Client: My target is an SP-RING-type domain-containing protein from Encephalitozoon cuniculi, possibly just one domain: MDEYIARRAEALKAAKNIVMKSPDPEEGLVRKILIHQELLSNRDIALNKDFYSILNSKVSAKPEMVDLINKKEQVECVRVEKRLICPISQKEVVDPYVGECGHVLEKKEAMKYIRNSTRPVCPQIGCNKRLTKKRR

My starting design is an 80-residue minibinder: SLSKPEKELIDLQGIIFIIDLAEKLLKQAIKVFKKTPMSKKEKKEILKEAKKFVKNYAPKGYMKSKEYKKLIKELKKEIN

How does it sit?

Consultant: Its first helix runs along the target's helices, with binder F17 against target R8, L12 and H36. From the second helix, F53 and Y57 cover target A11 and A14. The structures, and every change in binding, are computed predictions rather than measurements.

Client: Take the binder mutant F17L/I18V. Besides F17's contacts, binder I18 grazes target R8 and A11. Which way would binding move?

Consultant: Downward, the prediction says. The binder shifts, L17 rests on target Y52, and V18 only brushes R8 and H36. Smaller side chains may fill this surface less well. The start remains our baseline, the design to beat.

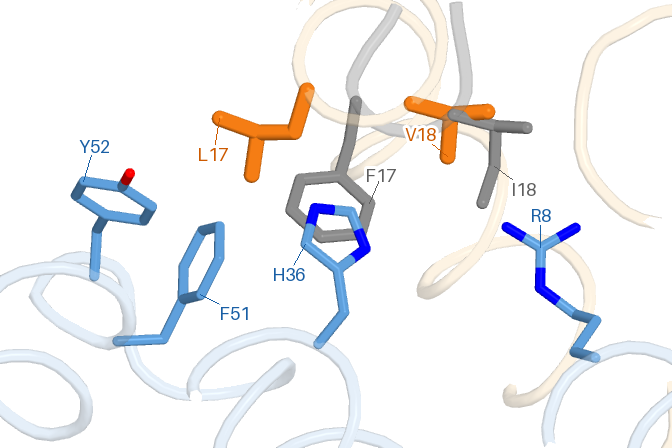
F17L/I18V near target R8, H36, F51 and Y52, with old side chains gray, new ones orange and target residues blue. Throughout, dashed lines are the polar contacts of just the one model drawn; the text follows the consensus of the predictions, so the two can differ.

Client: E8 hydrogen-bonds to target H36, and N56 to target R7 through a backbone bond. Does E8V/N56E improve binding?

Consultant: No, it's predicted to be roughly neutral. V8 has no lasting contact, while E56 forms a salt bridge with R7. Loss and gain may cancel.

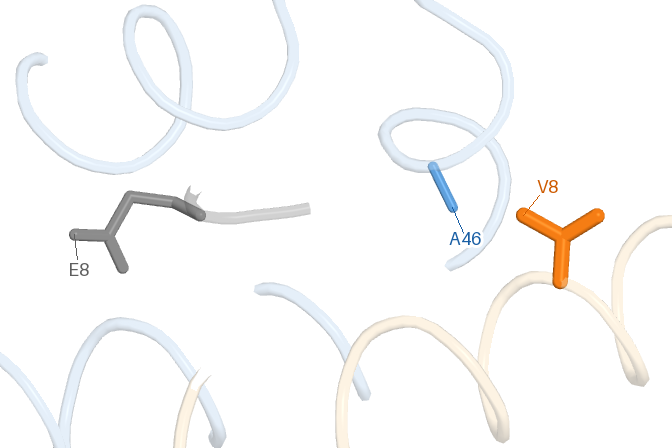
E8V beside target A46.

Client: T36 touches target P23, and Y57 meets target R7, E10, A11 and A14. How would T36S/Y57W fare?

Consultant: Likely worse than the baseline. S36 hardly reaches P23, and W57 loses A14 and a backbone hydrogen bond with R7. Either loss could matter.

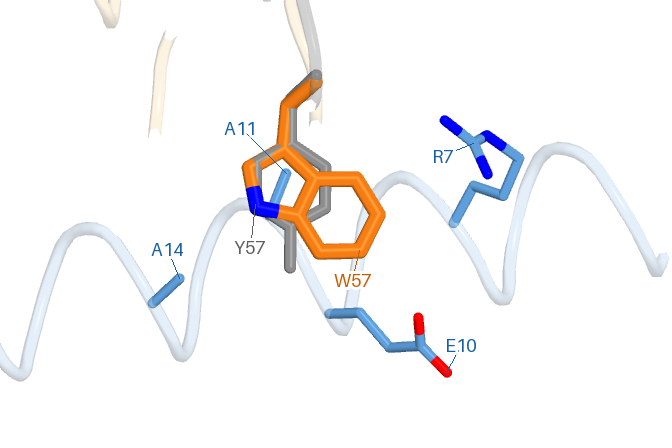
Y57W with target R7, E10, A11 and A14.

Client: L25 lies on target A15, and M38 on target P23. Is L25M/M38F a stronger binder?

Consultant: No, it's predicted to be far weaker. No reliable pose emerges, so contacts can't tell us why.

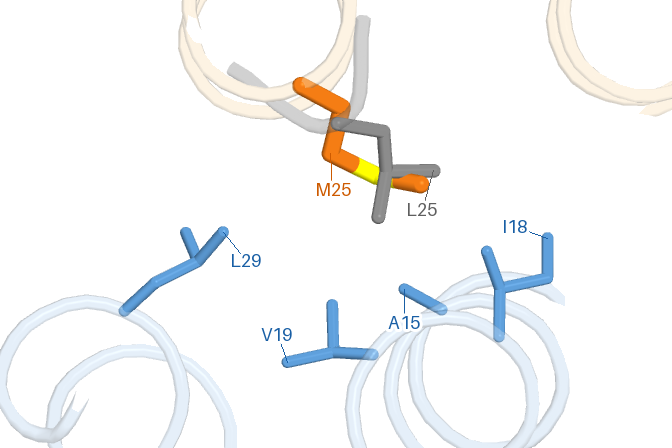
L25M with target A15, I18, V19 and L29.

Client: G14 makes a backbone hydrogen bond with target R8, and Q28 leans on target E26 and L29. Would G14L/Q28F be an upgrade?

Consultant: Yes, a predicted upgrade, and it becomes the baseline. The binder repositions: L14 packs against target L39 and R43, F28 adds target V19 and S22, and D11 forms a salt bridge with target R43. Both mutations plausibly bury more nonpolar surface, though I can't divide the credit.

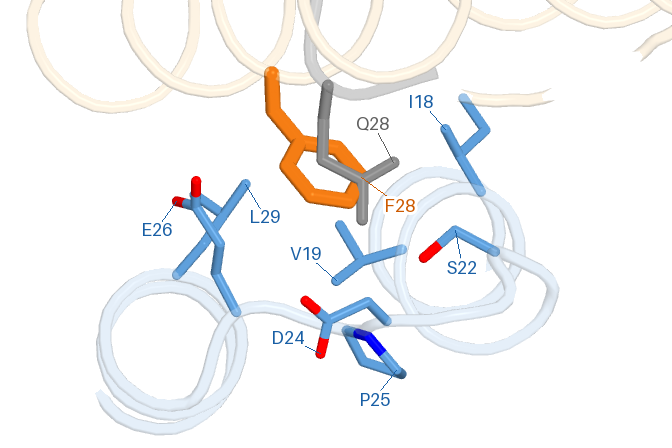
Q28F with target V19, S22, E26 and L29.

Client: F17 now contacts target I35, H36, L39, F51 and Y52, and F53 contacts target A11, L12 and A15. Where would F17Y/F53Y take binding?

Consultant: Sharply downward, most likely. Y17 keeps only H36, though Y53 still covers A11 and A15. Burying a hydroxyl without a partner is costly, which may apply at either site.

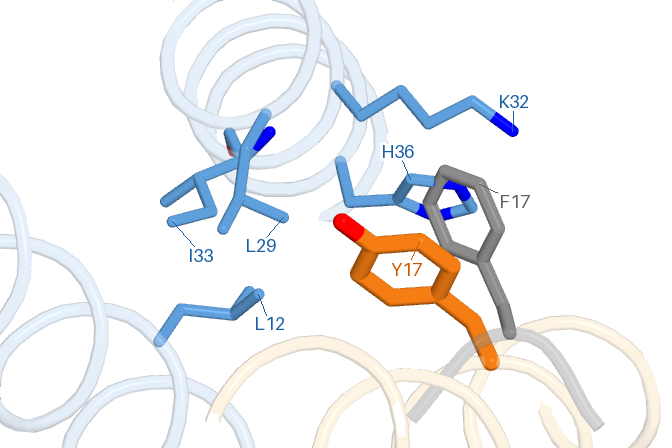
F17Y with target L12, K32, I33 and H36.

Client: Q13 skims target A46, while L21 sits against target K32, I33 and H36. Does Q13V/L21Y help?

Consultant: No, predicted binding is much worse, with no dependable pose. Tyrosine might crowd leucine's site, and valine favors helices less than glutamine, but both are guesses.

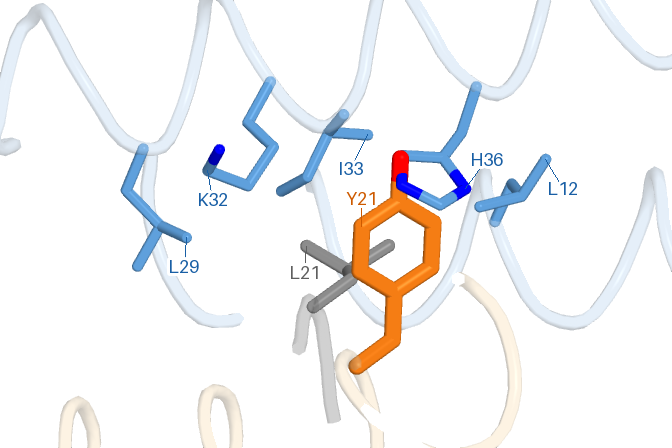
L21Y with target L12, L29, K32, I33 and H36.

Client: L14 holds target L39 and R43, and F28 spans target V19, S22, E26 and L29. How would L14E/F28L compare?

Consultant: Likely far below the baseline. In a shifted pose, E14 forms salt bridges with target R8 and R43, and L28 retains just V19. The charge pairs apparently can't replace the lost nonpolar packing.

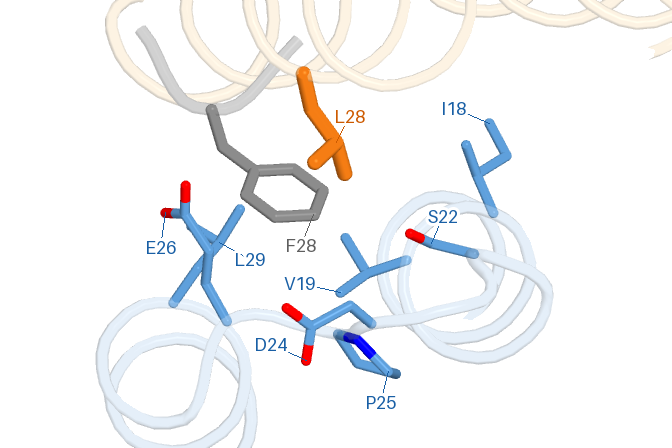
F28L with target V19, S22, E26 and L29.

Client: I46 just reaches target I18, and K55 has no regular partner. Is I46V/K55R stronger?

Consultant: No, it's expected to bind about as well. Neither new residue holds a contact, so little seems to be at stake.

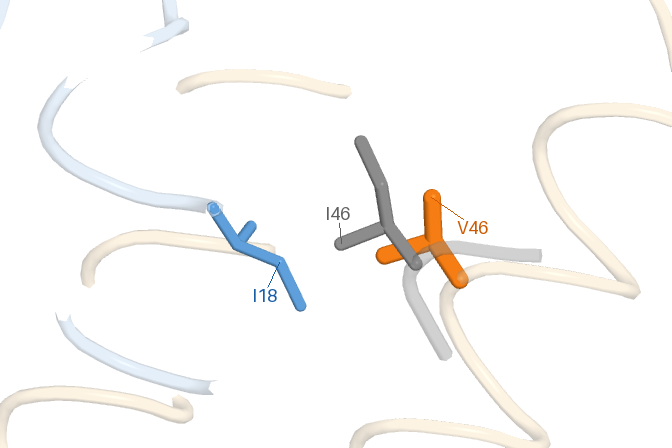
I46V beside target I18.

Client: Back to F17, on the target's H36 and L39 patch, and F53, on target A11, L12 and A15. Suppose we swap in F17H/F53D. An upgrade?

Consultant: No, a large predicted downgrade, without a trustworthy pose. Polar and charged groups probably suit these largely nonpolar sites poorly.

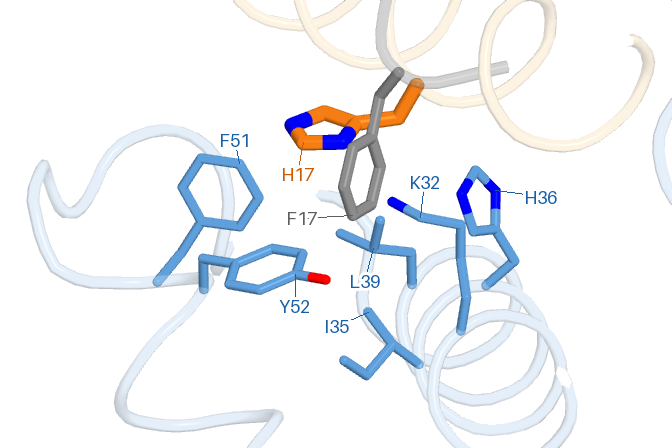
F17H with target I35, H36, L39, F51 and Y52.

Client: I10 touches target R43, A46 and L47, and N56 touches target R7, with a backbone hydrogen bond. Which way does I10F/N56D move things?

Consultant: Probably nowhere; the prediction stays flat. F10 keeps A46 and L47, and D56 stays against R7. The hydrogen bond goes, as does binder D11's salt bridge, so neither looks essential here.

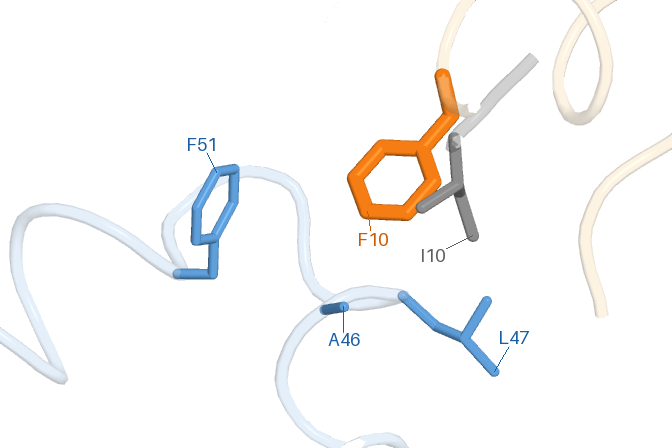
I10F with target A46, L47 and F51.

Client: V32 brushes target S22, and F53 covers target A11, L12 and A15. Does V32E/F53L improve binding?

Consultant: No, it's modelled as far worse, and no convincing pose appears. Leucine may cover too little, or glutamate may be repelled by the target's acidic loop around D24 and E26.

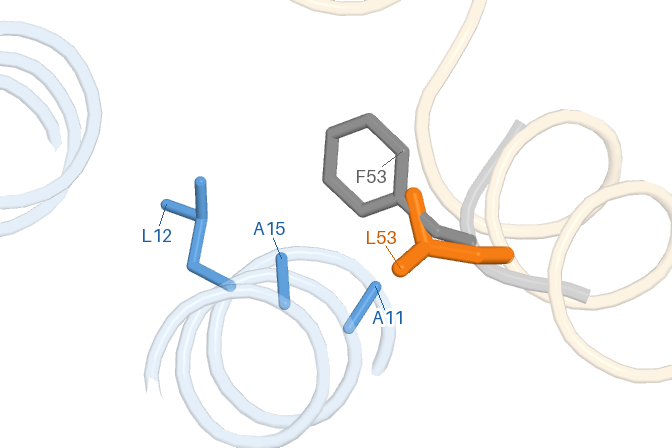
F53L with target A11, L12 and A15.

Client: D11 has its salt bridge to target R43, and I15 has no consistent contact. How would D11K/I15K fare?

Consultant: Likely worse than the baseline. The binder moves, K11 lands on target Y4, and K15 grazes target Y4 and R8. Added positive charge near the target's R8 and R43 is a plausible cause.

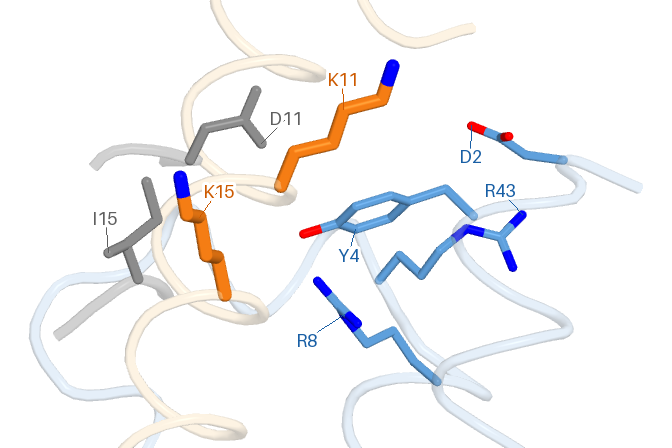
D11K/I15K with target D2, Y4, R8 and R43.

Client: L2 rests on target D44, and F28 on target V19, S22, E26 and L29. Is L2F/F28K stronger?

Consultant: No, much weaker in the prediction. The pose changes and F2 reaches target R43, D44 and L47, but K28 makes only a hydrogen bond to the backbone of target D24. Losing the ring's broad packing is my suspect.

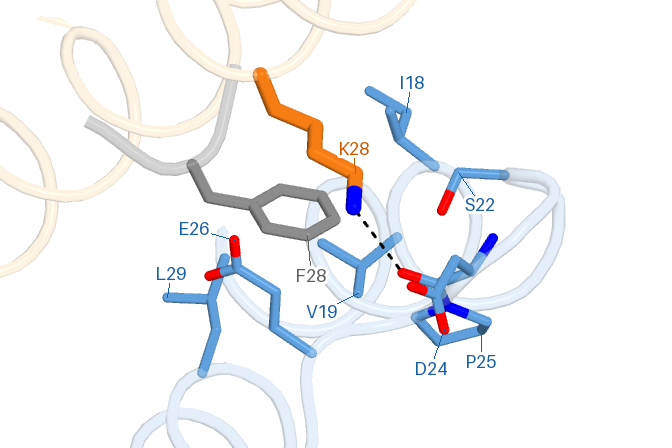
F28K with target V19, S22, D24, E26 and L29.

Client: With L2 on target D44 and binder I18 skimming target R8 and H36, would L2Y/I18L be an upgrade?

Consultant: No, a steep predicted downgrade. Y2 moves to target L47, and L18 stays marginal. Binder L14 loses target L39 and R43, but the local contacts don't explain so large a drop.

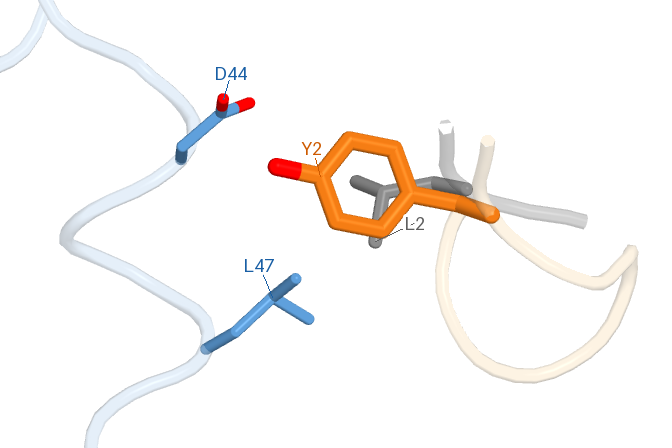
L2Y with target D44 and L47.

Client: L14 packs against target L39 and R43, and F53 against target A11, L12 and A15. Where would L14I/F53W send binding?

Consultant: Upward, most likely, so it becomes the baseline. The binder resettles with I14 on target L39 and L40. W53 covers target A11, A14, A15 and I18 and hydrogen-bonds to A11's backbone. Small alanines probably leave room for the broad ring, whose NH can donate that bond, though either mutation could drive the gain.

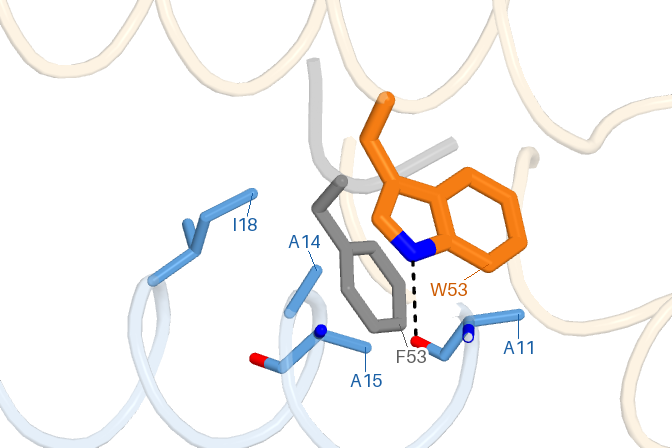
F53W with target A11, A14, A15 and I18.

Client: Q13 now lightly touches target H36, L39 and Y52, and Y57 lies on target R7, E10 and A11. Does Q13V/Y57V improve binding?

Consultant: No, predicted binding is far worse. The binder slides, putting V13 on target A46 and F51, and V57 on target R8. Valine probably can't replace tyrosine's coverage, although Q13V, present in two poor mutants, is also suspect.

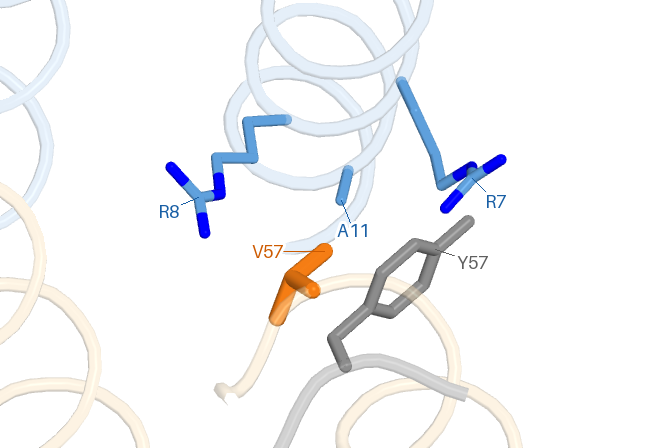
Y57V with target R7, R8 and A11.

Client: Which design comes out best overall?

Consultant: The one carrying G14I/Q28F/F53W relative to the start. Its predicted binding is far better, and its modelled interface is confident: SLSKPEKELIDLQIIIFIIDLAEKLLKFAIKVFKKTPMSKKEKKEILKEAKKWVKNYAPKGYMKSKEYKKLIKELKKEIN

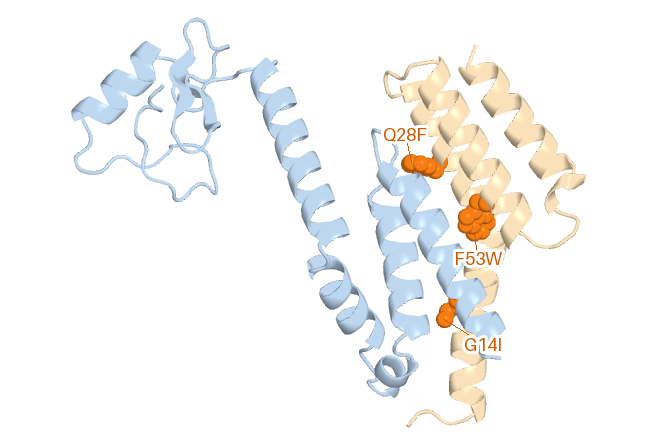
The final complex, with the target pale blue, the binder pale orange and side chains that differ from the start as orange spheres.

Client: What does this target want from a binder?

Consultant: The predictions favor nonpolar packing spread along both binder helices. That means a branched hydrophobic residue at 14 against target L39 and L40, and phenylalanine at 17 against target L12, K32, I33 and H36. It also means phenylalanine at 28 across target V19, S22, P25, E26 and L29, and tryptophan at 53 over target A11, A14, A15 and I18. They favor keeping L21, L25 and Y57, with binder D11 and K31 pairing with target R43 and E26.

They disfavor shrinking the aromatic residues, putting charge at 14, 28 or 53, making 17 more polar, and placing lysines near the target's R8 and R43. Binder positions 8, 10, 46, 55 and 56 appear more tolerant. Because every mutant pairs two mutations, each single-position preference remains an inference.